The target is the oxygen-independent coproporphyrinogen III oxidase of Gammaproteobacteria, possibly a single domain of it.

Target sequence: MLRGLRLSADDALRAELIQQLMCQGRADVAALAQRHAIDFATYFHDELQALAPLCADGLADYRDGTIQATARGRPLLRLIAMCFDRYLRQPAQPAPYSRAI

Starting antibody Fv, numbered sequentially along each chain: VH: DVQLQESGPSLVKPSQTLSLTCSVTGDSSNLILFSWIRKFPGNRLEYMGYVDFAGYVTYNPSLKSRISITRDTSKNQYYLDLNSVTTEDTATYYCANLHYGYWGQGTLVTVSA VL: DIVLTQSPATLSVTPGNSVSLSCRASQSVSSYLHWYQQKSHESPRLLIKAASTRLSGIPSRFSGSGSGTDFTLSINSVETEDFGMYFCQQSLVSPKTFGGGTKLEIK

Predicted starting complex, target first:
């Protein structure tokens, strides 16, 4: 008998972040980190590494505890948000420990 | 290779501000956050806080009213200020990138009248 | 804050023997538990990341296991270069915290 699908705490956290980006074009990551009692930049280290070139290209801003699309990045919101989707983001390389979340 | 090095005074008087600099050399393009950690006499380690590539900071709540971590990206330097120090702040101070395991050599700061 | 309790505080061992070092968290840290070695007059050296992932360049005699609240660092066939302090550290819940350490010394 198959059990019903349950969202992990990680799935819920990522869904909240992605939904803020997709629906509002911005996410209050400082507030999200506080609500979930996580260390944001440690938890999302690899995702922030993926975001950094989008920031350098002027598609997103990450400052003052907020990630948001710029005017130039608005048409590419899915690209920005997918930095935080574990299943759709292609790794640049295997993690040094392949199970790292 | 990446190297981190702490610099600053080795002796600070009580009630003053302890100010340290972390200088980062080598190819640091993949390093997106920098932390300060201290080791007290008796081998107790305390995480103090970090700053990331965008200037976002997180501090240990036990230090929040006294700590400031800042950066100067043009110099590739990261700074720790700890206000209103007491003898309980005597420790070896490290800057680090914890994700890759890069640590500076550490600098001993003694707080004494 | 999450308290990490390391035991024993001191382990005396003859080179060639194997040891296990314990780290117990006051609440679950999932797999976000890391192990460091620190020798006298040196900076901490990251050995094991995420409970069980050995970093490149770390000898295979080091291994980590556990999840949740109970974690173990194992050293098979201790060598003289292994003596020093060992710390665990958690990174799941802010603020990050370290254990009190285990001193590994020659018997």
């Amino acid at each position: 008998m198959l059990r019903g699908l349950r969202l992990s705490a990680d799935d819920a956290l990522r869904a909240e972040l992605i939904q803020q980006l997709m629906c509002q074009g911005r996410a209050d990551v400082a507030a999200l980190a506080q609500r979930h009692a996580i260390d944001f930049a440690t938890y999302f280290h690899d995702e922030l590494q993926a975001l950094a070139p989008l920031c350098a290209d002027g598609l997103a801003d990450y400052r003052d505890g907020t990630i948001q699309a710029t005017a130039r990045g608005r048409p590419l919101l899915r690209l920005i948000a997918m930095c935080f989707d574990r299943y759709l983001r292609q790794p640049a390389q295997p993690a040094p420990y392949s199970r790292a979340i | 290779d990446v190297q981190l090095q702490e610099s600053g005074p080795s002796l600070v008087k009580p009630s003053q501000t302890l100010s340290l600099t972390c200088s980062v050399t080598g190819d640091s393009s993949n390093l997106i956050l920098f932390s300060w950690i201290r080791k007290f006499p008796g081998n107790r380690l305390e995480y103090m806080g970090y700053v990331d590539f965008a200037g976002y900071v997180t501090y240990n709540p036990s230090l929040k009213s006294r700590i400031s971590i800042t950066r100067d990206t043009s110099k590739n330097q990261y700074y720790l200020d700890l206000n209103s120090v007491t003898t309980e702040d005597t420790a070896t101070y490290y800057c680090a990138n914890l994700h890759y395991g890069y640590w500076g050599q550490g600098t001993l700061v003694t707080v004494s009248a | 804050d999450i308290v990490l309790t390391q035991s024993p505080a001191t382990l005396s061992v003859t080179p060639g023997n194997s040891v296990s070092l314990s780290c117990r968290a006051s609440q679950s840290v999932s797999s976000y538990l890391h192990w460091y070695q620190q020798k006298s007059h040196e900076s901490p050296r990251l050995l094991i990341k995420a409970a069980s992932t050995r970093l490149s360049g770390i000898p295979s005699r080091f291994s980590g296991s556990g999840s949740g609240t109970d974690f173990t660092l194992s050293i098979n066939s201790v060598e003289t270069e292994d003596f020093g302090m060992y710390f665990c550290q958690q990174s799941l819940v802010s603020p990050k915290t370290f254990g009190g350490g285990t001193k590994l010394e020659i018997k």

Every structure and every verdict on binding here comes from prediction, not measurement.

## Variant 1: heavy I32L and D52S

Heavy I32, in CDR-H1, rests against target H45, L48 and Q49, while heavy D52, in CDR-H2, hydrogen-bonds to target Y62. With both replaced, predicted affinity is far lower than for the starting design, and no reliable complex emerges. Serine may be too short to hold Y62, but the substitutions cannot be judged separately.

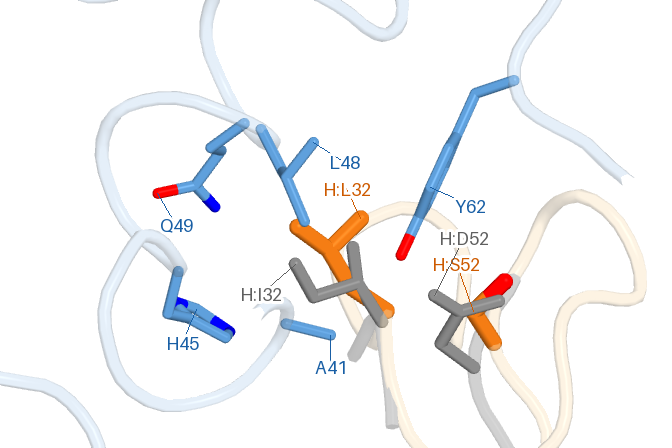
Heavy I32L and D52S near target H45, L48, Q49 and Y62, with old side chains gray, new ones orange and target residues blue. Throughout, dashed lines are the polar contacts of just the one model drawn; only those that persist from model to model count as bonds in the text.

## Variant 2: light Y32F and V93A

Light Y32, in CDR-L1, grazes target Y43, and light V93, in CDR-L3, grazes target A37. The modelled interaction gets stronger, making this the best design so far.

F32 now lies against Y43, A93 brushes target A37, I38 and D39, and light L92 gains a backbone-to-backbone hydrogen bond with D39. Shedding a hydroxyl and trimming a branched side chain may together let the light chain sit closer.

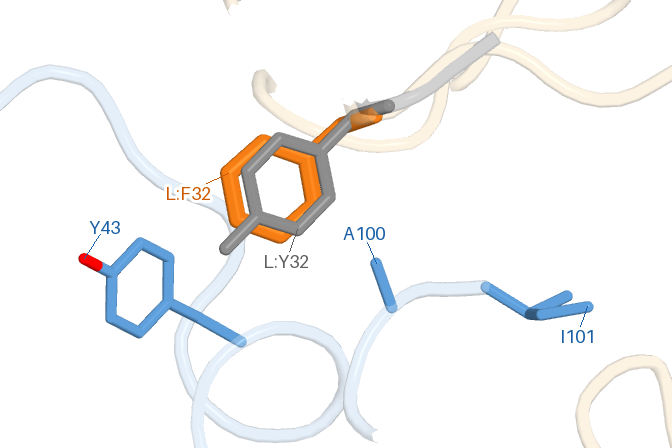
Light Y32F with target Y43, A100 and I101.

## Variant 3: light K49F and A93N

Light K49 is a framework residue with no lasting target contact, and light A93 only skims target A37 to D39. Predicted affinity decreases sharply, and the antibody cannot be placed with confidence. Asparagine might crowd the newly hydrogen-bonded L92, though the framework substitution could equally be responsible.

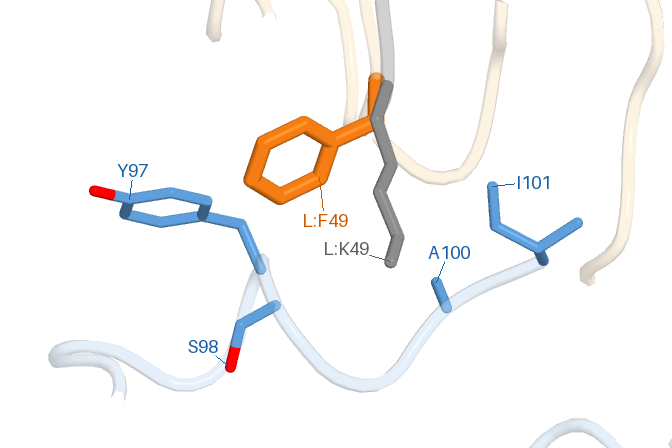
Light K49F laid onto the earlier design's pose, with target Y97, S98, A100 and I101.

## Variant 4: heavy Y56F, light A50P and L92F

Heavy Y56 touches target Y62 and G65, light A50 in CDR-L2 has no steady partner, and light L92 contacts target D39 and Y43. The combination is predicted to impair binding.

F56 trades Y62 for target D64, while F92 keeps the leucine's contacts and adds target I38. P50 stays out of contact. Losing the Y62 contact or constraining CDR-L2 with proline may outweigh the added packing.

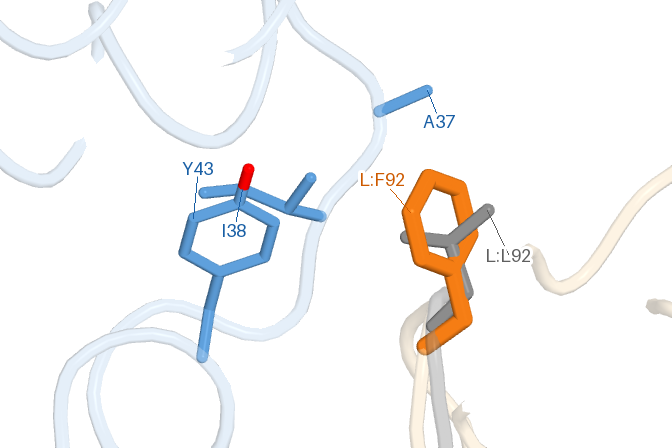
Light L92F beside target A37, I38 and Y43.

## Variant 5: heavy I32L and L98I

Heavy I32 sits against target H45, L48 and Q49, whereas heavy L98, in CDR-H3, makes no persistent contact. Predicted affinity is lower than for the best design so far.

L32 touches the same residues and I98 gains no partner, so the contacts do not explain the loss. Moving a side-chain branch could alter the fit or shape of either loop.

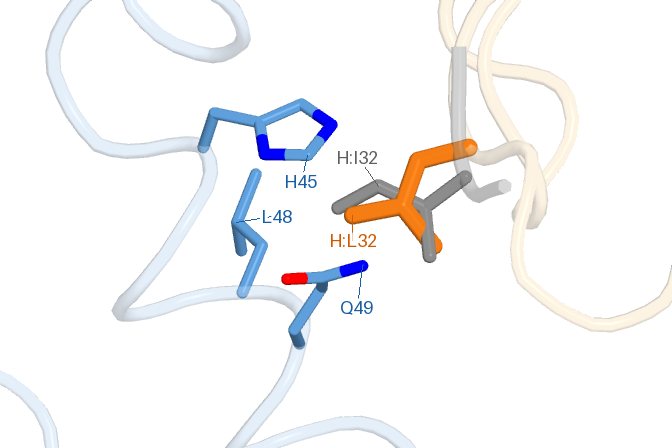
Heavy I32L against target H45, L48 and Q49.

## Variant 6: heavy V57T and light S31N

Neither heavy V57, in CDR-H2, nor light S31, in CDR-L1, consistently touches the target. Predicted affinity is essentially unchanged, and the substitutions are not kept. The new residues also stay out of contact, which probably explains the tolerance.

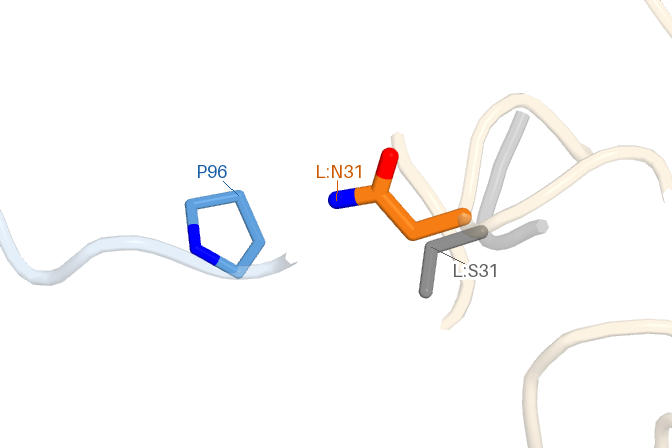
Light S31N with target P96.

## Variant 7: heavy Y50F and D52Y, light S94G

Heavy Y50, in CDR-H2, hydrogen-bonds to target D39 and the backbone of target A41. Heavy D52 bonds to target Y62, and light S94 touches D39. The modelled interaction gets much weaker, with no dependable binding arrangement.

Each substitution has a plausible cost: phenylalanine lacks the bonding hydroxyl, tyrosine is much bulkier than aspartate, and glycine removes a side chain beside D39.

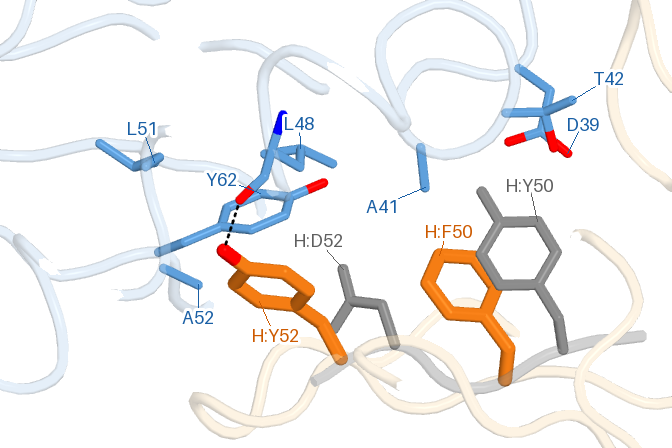
Heavy D52Y and Y50F with target D39, A41, T42, L48 and Y62.

## Variant 8: heavy I32Y, light Q89Y and L92M

Heavy I32 meets the target helix at H45, L48 and Q49. Light Q89 has no regular target contact, and light L92 engages target D39 and Y43. These substitutions are predicted to impair binding severely, leaving the complex's geometry uncertain. Either new tyrosine may be too large for its site, but nothing isolates the cause.

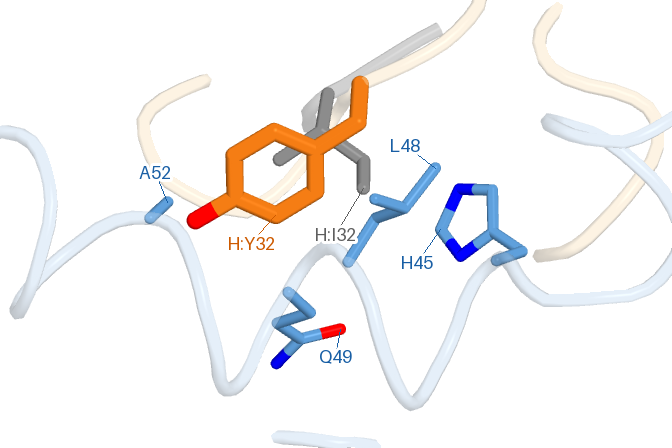
Heavy I32Y near target H45, L48, Q49 and A52.

## Variant 9: heavy I32D and F53Q

Heavy F53, in CDR-H2, covers target L48, A52, C55 and Y62, sharing L48 with heavy I32. Predicted affinity decreases steeply, and no trustworthy placement is found. Putting charged and polar groups on this largely hydrophobic patch probably costs packing and requires stripping water from them with little return.

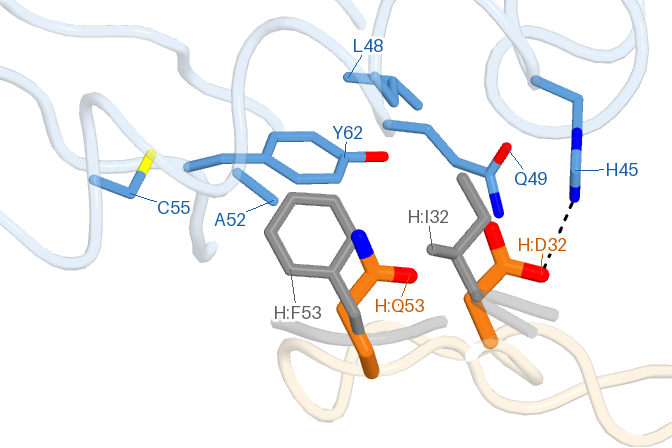
Heavy I32D and F53Q near target H45, L48, A52, C55 and Y62.

## Variant 10: heavy F53P, light K49Y and S91D

Heavy F53 lies on the patch around target L48, light K49 has no stable partner, and light S91 lightly touches target D39 and T42. Predicted affinity is much lower, and the binding mode is unresolved.

Proline cannot cover the surface that an aromatic ring does, and an aspartate near D39 may be repelled. Either could contribute, as could the framework substitution.

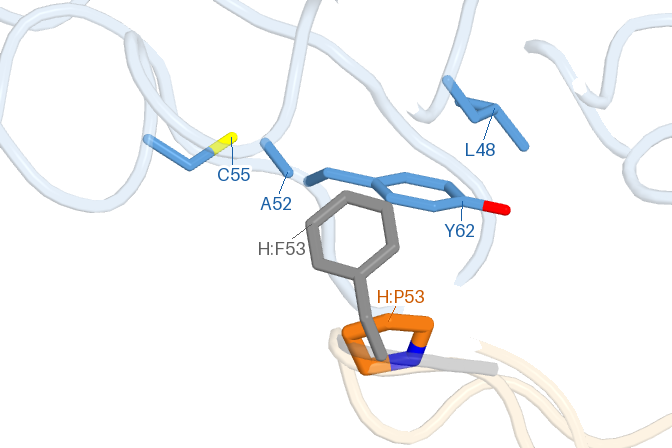
Heavy F53P laid onto the earlier design's pose, with target L48, A52, C55 and Y62.

## Variant 11: heavy S28T and light S30R

Heavy S28, in CDR-H1, and light S30, in CDR-L1, both lack steady target contacts. Predicted affinity increases, and both substitutions join the best design so far.

R30 reaches target Y43, lying against it and forming a hydrogen bond, while T28 remains out of contact. Arginine's long reach is the likelier explanation, although it is not tested alone.

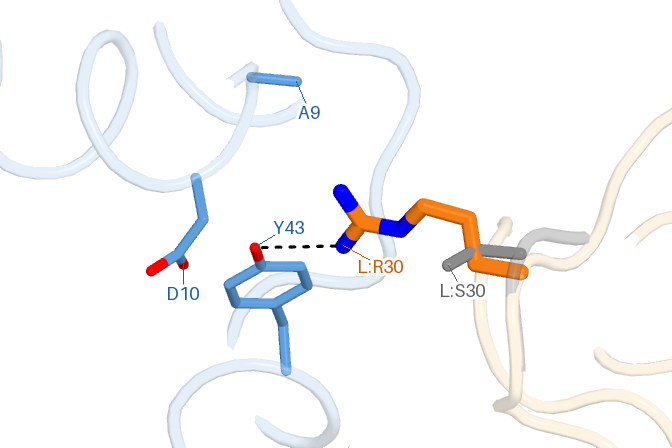
Light S30R with target A9, D10 and Y43.

## Variant 12: heavy Y50F and light S31I

Heavy Y50 hydrogen-bonds to target D39 and the A41 backbone, whereas light S31 has no lasting contact. The modelled interaction gets far weaker.

The antibody shifts on the target. F50 loses its hydrogen bonds and touches only A41, and I31 finds no partner. This suggests that the tyrosine hydroxyl anchors the complex, though isoleucine may share the blame.

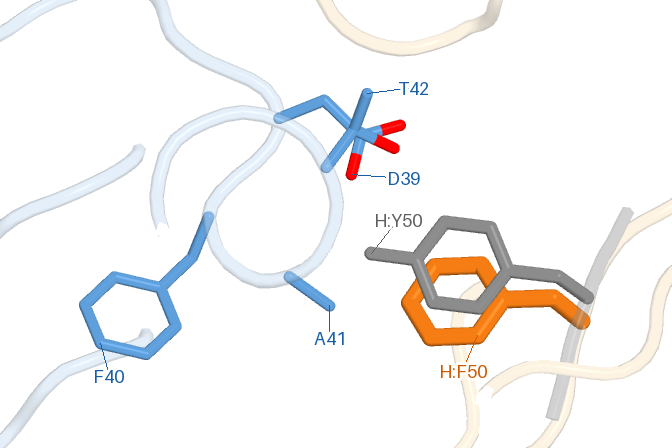
Heavy Y50F beside target D39, F40, A41 and T42.

## Variant 13: heavy H99F and light F32L

Heavy H99, in CDR-H3, touches and hydrogen-bonds to target H45, and light F32 leans on target Y43. The pair of substitutions is predicted to impair binding.

F99 still touches H45 and reaches target A100, but cannot form the hydrogen bond. Light L32 loses its hold on Y43. Both losses plausibly matter, suggesting that hydrophobicity alone is insufficient at these sites.

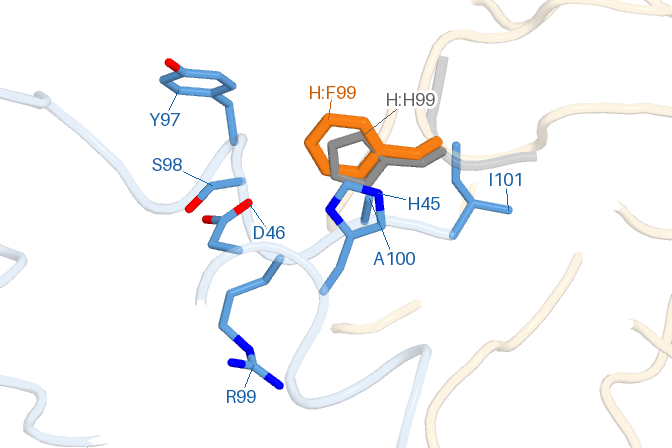
Heavy H99F with target H45, D46, Y97 and A100.

## Variant 14: heavy I32D and light K96Y

Heavy I32 contacts target H45, L48 and Q49, and light K96, in CDR-L3, hydrogen-bonds to target T42. Predicted affinity decreases greatly.

Heavy D32 bonds to H45 but gives up L48 and Q49, while Y96 keeps a bond to T42 and also touches target D39. The antibody moves, and heavy Y50 loses its bond to the target A41 backbone as heavy F53 leaves target C55. The new contacts apparently cannot offset this wider disruption, which either substitution could cause.

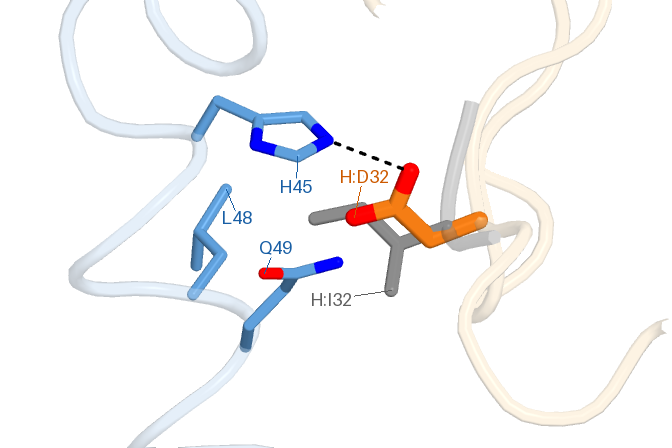
Heavy I32D with target H45, L48 and Q49.

## Variant 15: heavy T58V, light S94T and K96L

Heavy T58, in CDR-H2, has no consistent contact, light S94 touches target D39, and light K96 bonds to target T42. Together the substitutions are predicted to improve binding, and all are carried forward.

T94 hydrogen-bonds to D39, which V58 now grazes. L96 gives up the lysine's bond but rests against D39 and T42, and the backbone of light S91 forms a new bond to T42. A snugger fit around these target residues probably accounts for the gain, with no single substitution shown to be responsible.

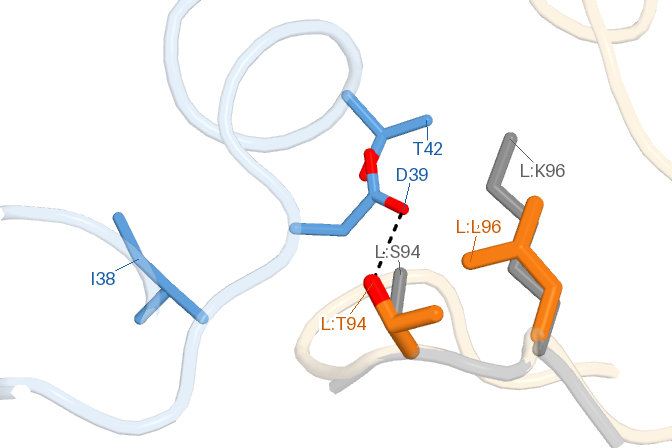
Light K96L and S94T with target I38, D39 and T42.

## Variant 16: light L92F and L96S

Light L92 touches target Y43 and shares a backbone hydrogen bond with target D39, while light L96 lies against D39 and target T42. Predicted affinity stays about level, so the best design so far stands.

F92 retains the leucine's contacts and adds target I38. S96 loses touch with the target, and light S91 settles against T42. The gains and losses may simply cancel.

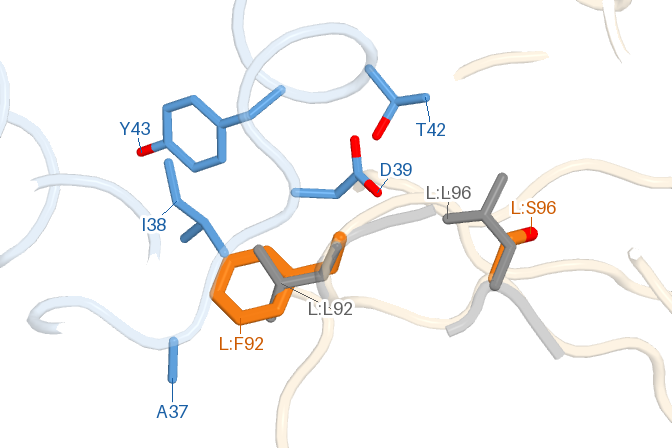
Light L92F and L96S with target I38, D39, T42 and Y43.

## The resulting design

Variant 15 is the best overall, with a confidently modelled interface and far higher predicted affinity than the starting design. It carries heavy S28T and T58V, and light S30R, Y32F, V93A, S94T and K96L.

Final sequence: VH: DVQLQESGPSLVKPSQTLSLTCSVTGDTSNLILFSWIRKFPGNRLEYMGYVDFAGYVVYNPSLKSRISITRDTSKNQYYLDLNSVTTEDTATYYCANLHYGYWGQGTLVTVSA VL: DIVLTQSPATLSVTPGNSVSLSCRASQSVRSFLHWYQQKSHESPRLLIKAASTRLSGIPSRFSGSGSGTDFTLSINSVETEDFGMYFCQQSLATPLTFGGGTKLEIK

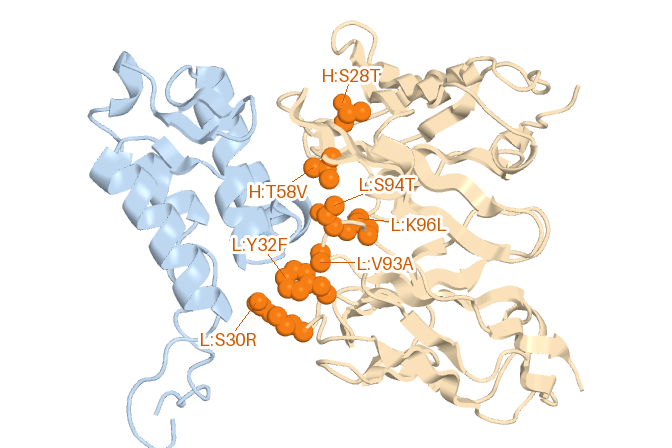
The whole final complex, with the target pale blue, the antibody pale orange and side chains that differ from the start as orange spheres.

## What the target wants

Since every variant combines substitutions, preferences at single positions are inferences. On the heavy chain, the predictions favor keeping the original contacts. I32 and F53 supply aliphatic and aromatic surface for the target patch around L48. Y50 offers a hydroxyl to target D39 and A41, D52 a carboxylate to target Y62, and H99 a polar ring to target H45. Heavy N30 and Y100 bond to target Q49, but are never varied.

On the light chain, the predictions favor a long hydrogen-bond donor at 30 and phenylalanine at 32, both facing target Y43. Around target D39 and T42, they favor a small residue at 93, threonine at 94 and leucine at 96, with the backbones of 91 and 92 positioned for hydrogen bonding. Light 92 appears to accept leucine or phenylalanine.

The predictions argue against removing the heavy Y50 hydroxyl, replacing heavy I32, D52 or F53, or making heavy 99 purely hydrophobic. Aromatic residues at light 49 also appear only in variants with much lower predicted affinity.